Client: The target is the Xcc1710-like domain-containing protein: MKFSEDYAIGTNVIRSFTENTIDVNSQTYSNSLIVGNNLLIADWGIKHIDELTPENWQELVQHKPEVILIGTGKSLTFPHPSSYATAIELGIGVEFMDSGACCRTYNVLVSEDRVVIAGIIL

The starting antibody Fv is: VH: EVQLVQSGAEVKKPGSSVKVSCKASGGRFILHPYSWVRQAPGQGLEWMGAIKIIVGETNYAQKFQGRVTITADESTSTAYMELSSLRSEDTAVYYCARGGSFGLSFLYWGQGTLVTVSS VL: NFMLTQPHSVSESPGKTVTISCTRSSGDIDDGFVQWYQQRPGSAPTTVIYEFIFRPSGVPDRFSGSIDSSSNSASLTISGLKTEDEADYYCQSSDNDPYTQVFGGGTKLTVL

This is the structural model for those sequences.
Amino acid sequence: MKFSEDYAIGTNVIRSFTENTIDVNSQTYSNSLIVGNNLLIADWGIKHIDELTPENWQELVQHKPEVILIGTGKSLTFPHPSSYATAIELGIGVEFMDSGACCRTYNVLVSEDRVVIAGIIL
Amino acid sequence: EVQLVQSGAEVKKPGSSVKVSCKASGGRFILHPYSWVRQAPGQGLEWMGAIKIIVGETNYAQKFQGRVTITADESTSTAYMELSSLRSEDTAVYYCARGGSFGLSFLYWGQGTLVTVSS
Amino acid sequence: NFMLTQPHSVSESPGKTVTISCTRSSGDIDDGFVQWYQQRPGSAPTTVIYEFIFRPSGVPDRFSGSIDSSSNSASLTISGLKTEDEADYYCQSSDNDPYTQVFGGGTKLTVL
Repeated sequence: MKFSEDYAIGTNVIRSFTENTIDVNSQTYSNSLIVGNNLLIADWGIKHIDELTPENWQELVQHKPEVILIGTGKSLTFPHPSSYATAIELGIGVEFMDSGACCRTYNVLVSEDRVVIAGIIL
Repeated sequence: EVQLVQSGAEVKKPGSSVKVSCKASGGRFILHPYSWVRQAPGQGLEWMGAIKIIVGETNYAQKFQGRVTITADESTSTAYMELSSLRSEDTAVYYCARGGSFGLSFLYWGQGTLVTVSS
Repeated sequence: NFMLTQPHSVSESPGKTVTISCTRSSGDIDDGFVQWYQQRPGSAPTTVIYEFIFRPSGVPDRFSGSIDSSSNSASLTISGLKTEDEADYYCQSSDNDPYTQVFGGGTKLTVL
């Protein structure tokens, strides 16, 4: 898959991803992070999917995205569905995928001017 | 509305290959994995493999490793499954299905393609 | 590698409730999302439950899914049974190392 080069000015773009790092625009981050079109939280404080609390979900939901992407690291692990049911009830899409797929999916969506927030676990 | 439309029924001889198409419409083709599932007459559902287009990965069930090839053409929003070295026990209905869902989180199924392998 | 075991058949009267189990043979049931599919004779499957508990748009709320870690199983419950619910039902789950999808053997539901 090709990352688009036609992003809106000021939009956060994920330039590369390794097992331990994420490059957003011109900076490298080594902690789990939250990224959205105009949002970057450089240290999410989450190392495993099971650490997500209702407050963490509210942090994502409050930005009113069309979709929340959760990059779960190298292995796909799921929280209990009740933890994100509130987002589903609000009509917000929620997708779980490995963190590499998450980075690629995020870039595709922002290149199409979609309102996206991604919580990416390293 | 998401739709998966498959190619028509085929009759094949043992030892040949078949390639079934699955055209997706309604939604973002590359954002979803596409699976192929078959069902022999009177039998249950059997997963054959999948393509995760966004990462460029394919995964095949061990039973079909070496005989199945799953591809996608982004320009036509079409997934393909090719099964080679056909045998009579490959007679089945072959379904494509979209695994996972951007924004709705549910699986869509194609209408099925009957492949009959007879000598 | 794991298997999903379902009862071969279940039956119940219209208006009653039926529960179809899906038991995972190894590893934990919550290591992968469980989906439920309905297949009427001669038709493609359709999804009635995804990610253990959620219904796709258009699926009646009398269909519900649940999970029981103590029995290592997921269940599909259909309340207020209607004759149109007569079908084969399949559970399905996935593994990520390597990526595979596994179907249960299917359950034939008869509504008498």

Consultant: Every structure and every verdict on binding here comes from prediction, not measurement.

Client: Numbering each chain sequentially, with H: for heavy, L: for light and no prefix for the target, what does H:Gly103→Asp do?

Consultant: This CDR-H3 glycine has no consistent target contact in the starting design. With aspartate, the modelled interaction gets much weaker, and the antibody cannot be placed reliably. The loop may need glycine's flexibility or lack room for a charged group. The starting design remains the parent.

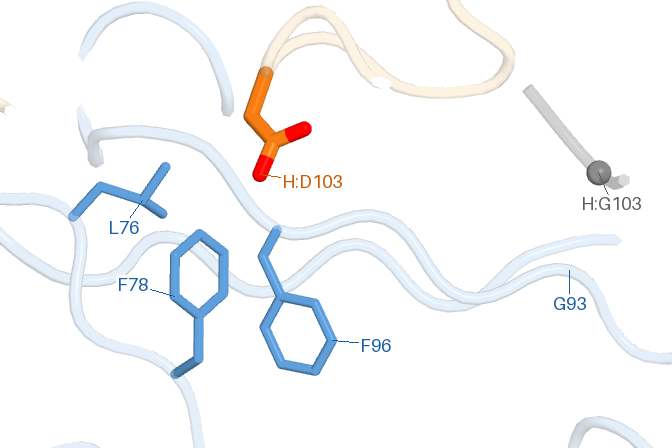
H:Gly103→Asp is overlaid on the parent's pose, with the old residue gray, the new one orange, and target Leu76, Phe78, Gly93 and Phe96 blue. Dashes in these pictures mark polar contacts in a single prediction; the description keeps to bonds found in a majority of the models.

Client: What about H:Ser105→Asn in the same loop?

Consultant: The serine also lacks a regular target partner, and the modelled interaction is essentially unchanged. Asparagine finds no partner either. H:Phe102 gains packing against Leu69, Glu95 and Thr105, but without evident benefit, so the mutation is dropped.

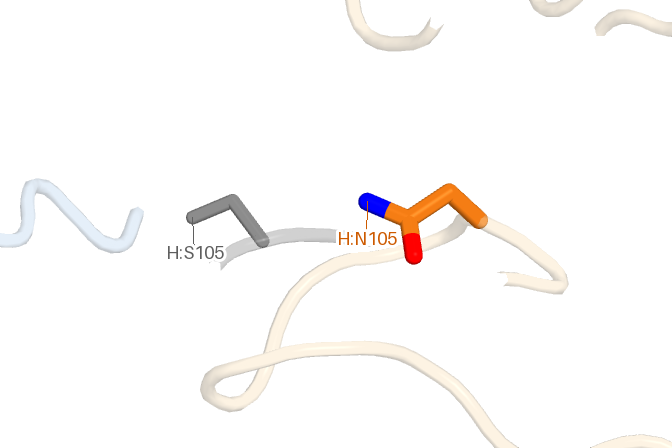
H:Ser105→Asn is shown with the parent overlaid on the new pose and no target residue near enough to draw.

Client: And H:Gly100→Lys?

Consultant: This is another CDR-H3 glycine with no lasting hold on the target. The modelled interaction gets stronger. Lysine forms a salt bridge with Glu95 and a hydrogen bond to the Val94 backbone, so its reach and positive charge probably suit this target strand. This design becomes the parent.

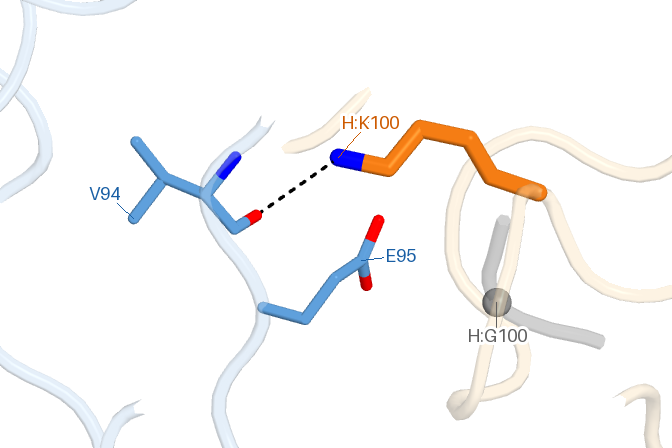
H:Gly100→Lys is shown with target Val94 and Glu95.

Client: How does H:Arg28→His fare?

Consultant: In the parent, this CDR-H1 arginine lies against Glu112 and forms a salt bridge with it. The modelled interaction holds about level. Histidine keeps the packing and hydrogen-bonds to Glu112 and Arg114, which may offset the lost charge pairing. Arginine stays.

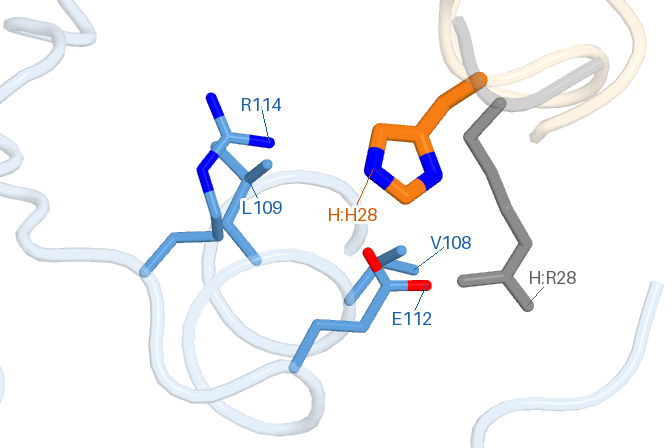
H:Arg28→His appears beside target Val108, Leu109, Glu112 and Arg114.

Client: On the light chain, what happens with L:Phe54→Tyr?

Consultant: This CDR-L2 ring covers a helical patch made of Pro81, Tyr84, Ala85 and Ile88. Adding the hydroxyl weakens the modelled interaction. Tyrosine hydrogen-bonds to the Pro81 backbone but loses Ala85, while H:Ser101 loses its hold on Glu95. The largely nonpolar patch seems to prefer a plain ring, and phenylalanine is retained.

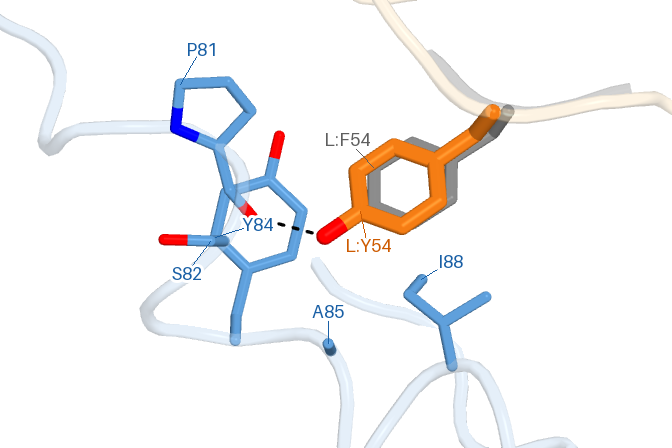
L:Phe54→Tyr is shown with target Pro81, Ser82, Tyr84, Ala85 and Ile88.

Client: And next door, L:Ile53→Tyr?

Consultant: The isoleucine rests on Pro81. Here the modelled interaction becomes far weaker. Tyrosine keeps Pro81 and adds packing and a hydrogen bond with His80, and L:Phe33 reaches Pro81 too. However, framework residue L:Ile67 leaves Pro81, and H:Lys100 loses its bond to Val94. The bulkier ring may shift the fit of both chains. The parent stands.

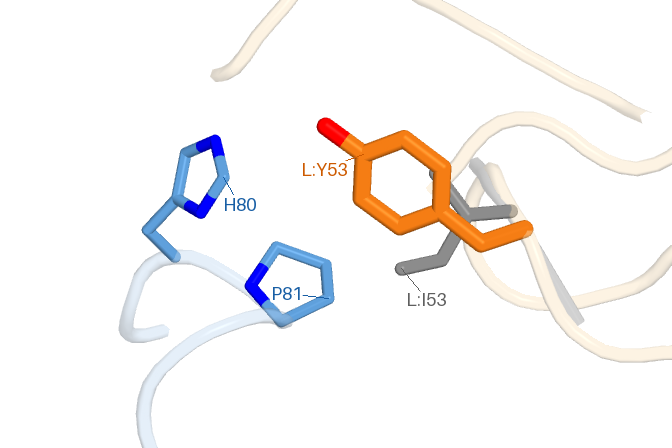
L:Ile53→Tyr appears with target His80 and Pro81.

Client: What does H:Arg28→Lys give?

Consultant: Arginine supplies packing and a salt bridge at Glu112, and the swap leaves the modelled interaction much as it was. Lysine reproduces both contacts. Taken with histidine, this suggests that several polar partners for Glu112 serve similarly well. The parent keeps arginine.

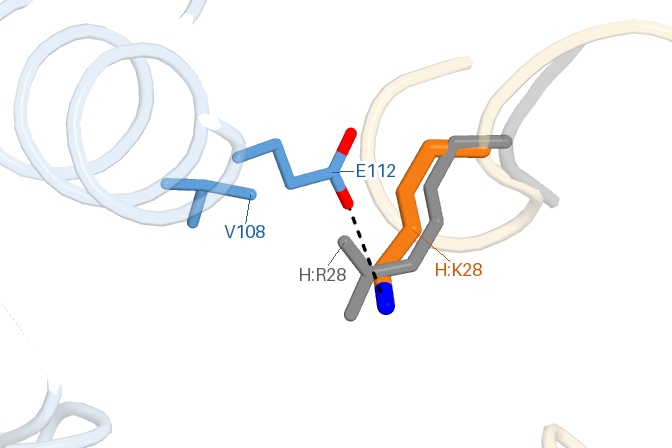
H:Arg28→Lys is drawn with target Val108 and Glu112.

Client: How about H:Leu31→Tyr?

Consultant: This CDR-H1 leucine touches Val108 on a target helix. The result is a stronger modelled interaction. Tyrosine instead lies against Leu109 and Glu112 and hydrogen-bonds to Glu112 and Arg114. A ring with a polar tip plausibly suits this border between nonpolar and charged surface. Elsewhere, H:Phe102 gains a backbone hydrogen bond to Glu95 but loses Met97, and H:Glu57 approaches the similarly charged Asp98. The tyrosine joins H:Lys100 in the new parent.

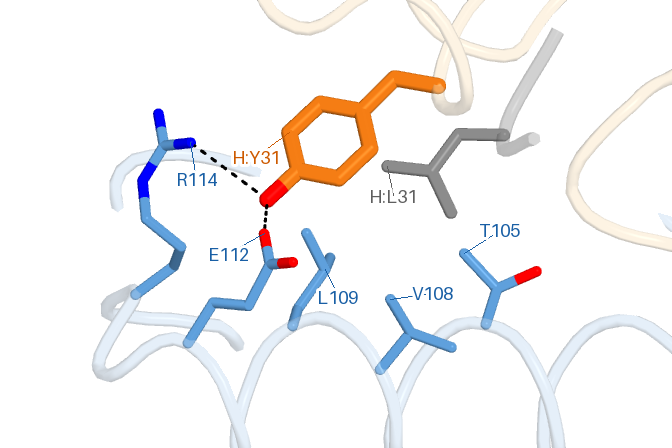
H:Leu31→Tyr is shown among target Thr105, Val108, Leu109, Glu112 and Arg114.

Client: What comes of H:Val55→Leu?

Consultant: The valine, in CDR-H2, sits against Ala101. Little changes in the strength of the modelled interaction. Leucine reaches Arg104 as well, and H:Glu57 is no longer close to Asp98. There appears to be room for a longer side chain but little reward, so valine remains.

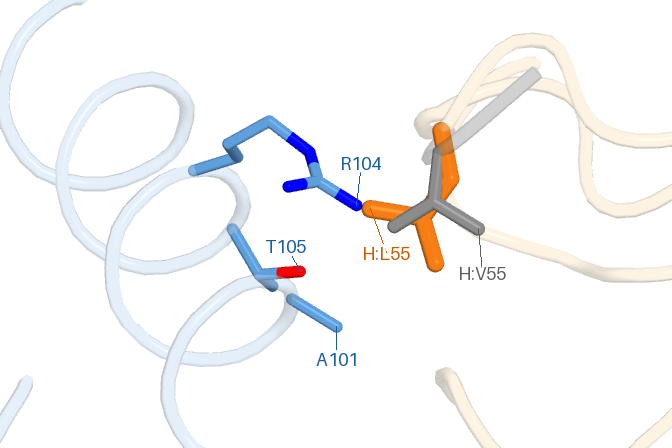
H:Val55→Leu appears beside target Ala101, Arg104 and Thr105.

Client: And L:Phe52→Asn?

Consultant: This CDR-L2 phenylalanine also leans on Pro81. The modelled interaction weakens sharply. Asparagine still touches the proline, and L:Phe33 joins it, but L:Ile67 loses His80 and Pro81. A small amide is probably a poor substitute for an aromatic face against proline. The mutation is discarded.

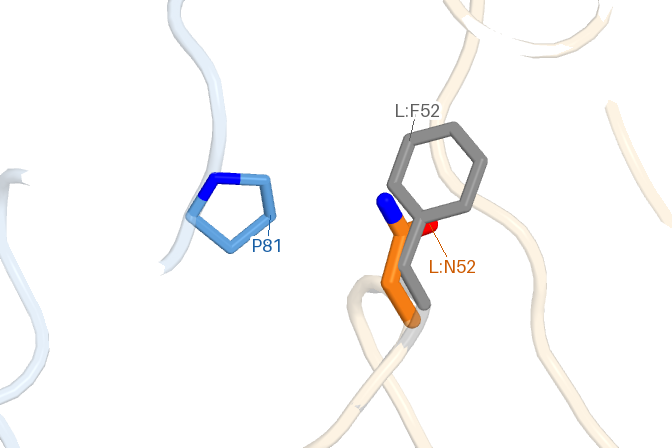
L:Phe52→Asn is shown with target Pro81.

Client: What about reversing a charge with L:Asp30→Arg?

Consultant: The CDR-L1 aspartate makes no persistent target contact. The modelled interaction comes out about the same. The new hydrogen bond to Phe78 runs from backbone to backbone, which may explain why the side chain's charge matters little. The parent is unchanged.

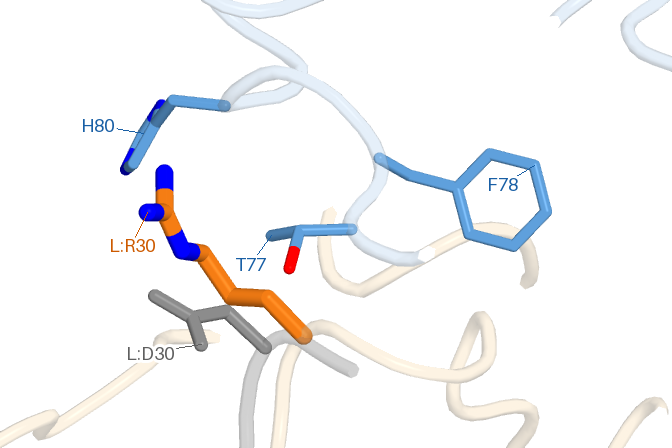
L:Asp30→Arg is drawn with target Thr77, Phe78 and His80.

Client: How does a design combining H:Phe102→Tyr, H:Ser105→Thr and L:Phe33→Leu do?

Consultant: In CDR-H3, H:Phe102 contacts Glu95, Thr105 and Leu109, with a backbone hydrogen bond to Glu95, while H:Ser105 has no regular partner. In CDR-L1, L:Phe33 meets Phe78, Tyr84 and Phe96. Together, the mutations make the modelled interaction much stronger.

H:Tyr102 keeps the old contacts and adds Val67, H:Thr105 remains unengaged, and L:Leu33 retains only Phe78. H:Lys100 now packs against Glu95, and H:Glu57 is clear of Asp98, although L:Glu51 comes near the like charge of Glu95. CDR-H3 may sit more snugly on the target's strands, but no single mutation can be credited. All three pass into the parent.

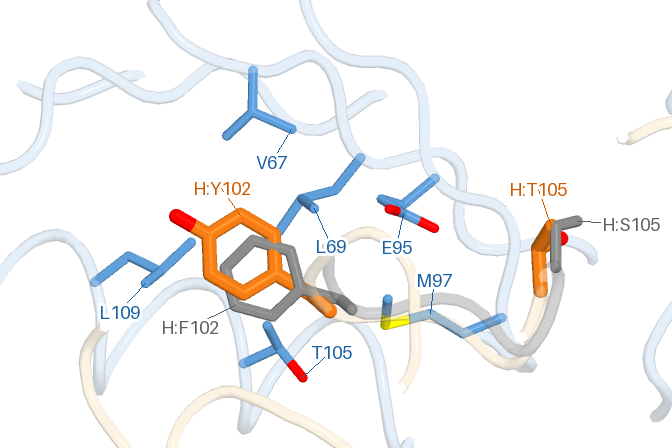
H:Phe102→Tyr and H:Ser105→Thr are shown with target Val67, Leu69, Glu95, Met97, Thr105 and Leu109.

Client: What about H:Tyr102→Arg, L:Asp31→Tyr and L:Ile53→Val together?

Consultant: H:Tyr102 lies among Val67, Glu95, Thr105 and Leu109, L:Asp31 in CDR-L1 only grazes Phe78, and L:Ile53 rests on Pro81. A far weaker modelled interaction follows, with no dependable pose from which to read contacts. Arginine may be ill suited to the ring's partly nonpolar surroundings, but either light-chain mutation could also be responsible. None is kept.

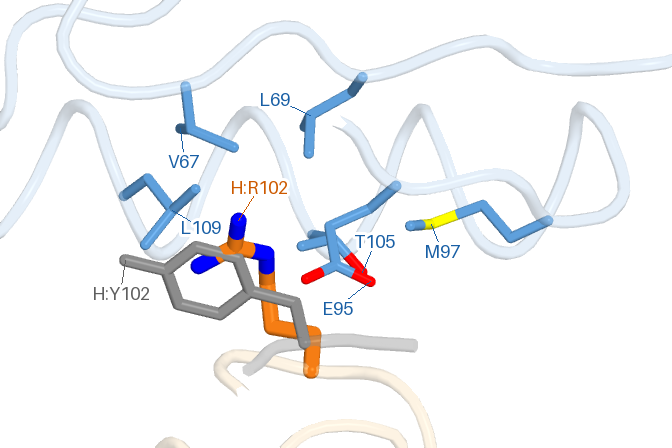
H:Tyr102→Arg appears with target Val67, Leu69, Glu95, Met97, Thr105 and Leu109.

Client: And H:Leu104→Phe with L:Gly32→Arg and L:Glu51→Ile?

Consultant: H:Leu104 in CDR-H3 brushes Leu76, and L:Gly32 in CDR-L1 just reaches Phe78. L:Glu51 in CDR-L2 hydrogen-bonds to Tyr84 while sitting near Glu95. The modelled interaction gets much weaker, and the antibody's placement is uncertain. Crowding by the larger residues or loss of the Tyr84 bond could contribute, but the causes cannot be separated. The parent stays.

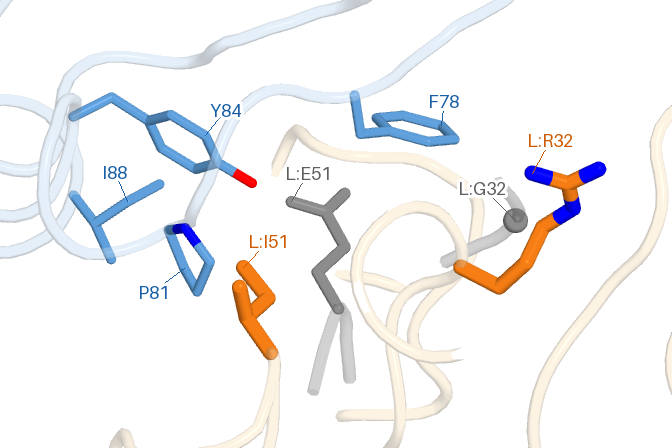
L:Glu51→Ile and L:Gly32→Arg are drawn with target Phe78, Pro81, Tyr84 and Ile88.

Client: What happens with H:Ser101→Asn, L:Glu51→Phe and L:Asn96→Leu?

Consultant: H:Ser101 in CDR-H3 touches Glu95, L:Glu51 bonds to Tyr84, and L:Asn96 in CDR-L3 lies against Leu76 and hydrogen-bonds to its backbone. This combination greatly weakens the modelled interaction.

H:Asn101 adds a hydrogen bond to Glu95, L:Phe51 meets Tyr84 and Phe96, and L:Leu96 moves to Thr72 and Phe78. L:Asp30 also gains a backbone bond to Phe78. Against that, the Tyr84 and Leu76 hydrogen bonds disappear, H:Lys100 loses its Val94 bond and Glu95 packing, L:Ile67 leaves His80, and H:Glu57 nears Asp98. The new packing apparently cannot replace the lost polar anchors, though no one mutation can be blamed. The design is set aside.

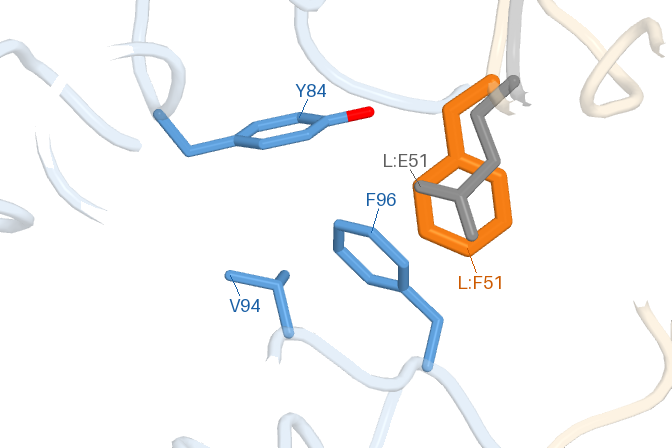
L:Glu51→Phe is shown with target Tyr84, Val94 and Phe96.

Client: Which design is best overall?

Consultant: It carries H:Leu31→Tyr, H:Gly100→Lys, H:Phe102→Tyr, H:Ser105→Thr and L:Phe33→Leu. Its modelled interaction is much stronger than the starting design's, and its interface is predicted with confidence. Its sequence is: VH: EVQLVQSGAEVKKPGSSVKVSCKASGGRFIYHPYSWVRQAPGQGLEWMGAIKIIVGETNYAQKFQGRVTITADESTSTAYMELSSLRSEDTAVYYCARGKSYGLTFLYWGQGTLVTVSS VL: NFMLTQPHSVSESPGKTVTISCTRSSGDIDDGLVQWYQQRPGSAPTTVIYEFIFRPSGVPDRFSGSIDSSSNSASLTISGLKTEDEADYYCQSSDNDPYTQVFGGGTKLTVL

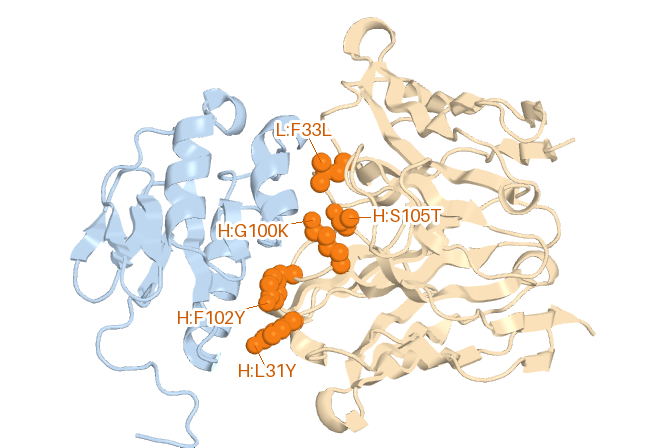
The whole final complex shows the target in pale blue, the antibody in pale orange, and side chains that differ from the start as orange spheres.

Client: So what does this target want from a binder?

Consultant: On the heavy chain, the predictions favor a long, positive side chain at H:100 for Val94 and Glu95, and a ring with a hydrogen-bonding tip at H:31 for Leu109 and Glu112. The best design also has an aromatic at H:102 between strands and helix, and glycine at H:103, whose backbone bonds to Glu95. Arginine, lysine or histidine serves at H:28, and valine or leucine at H:55.

On the light chain, they favor nonpolar packing around Pro81 from L:Phe52, L:Ile53 and L:Phe54. The hydrogen bonds from L:Glu51 and L:Asn96 look worth preserving, although that evidence, like the evidence for H:102, comes from combined mutations. The predictions argue against aspartate at H:103, asparagine at L:52, tyrosine at L:53 or L:54, and assuming that an added contact makes up for disturbing the rest of the interface.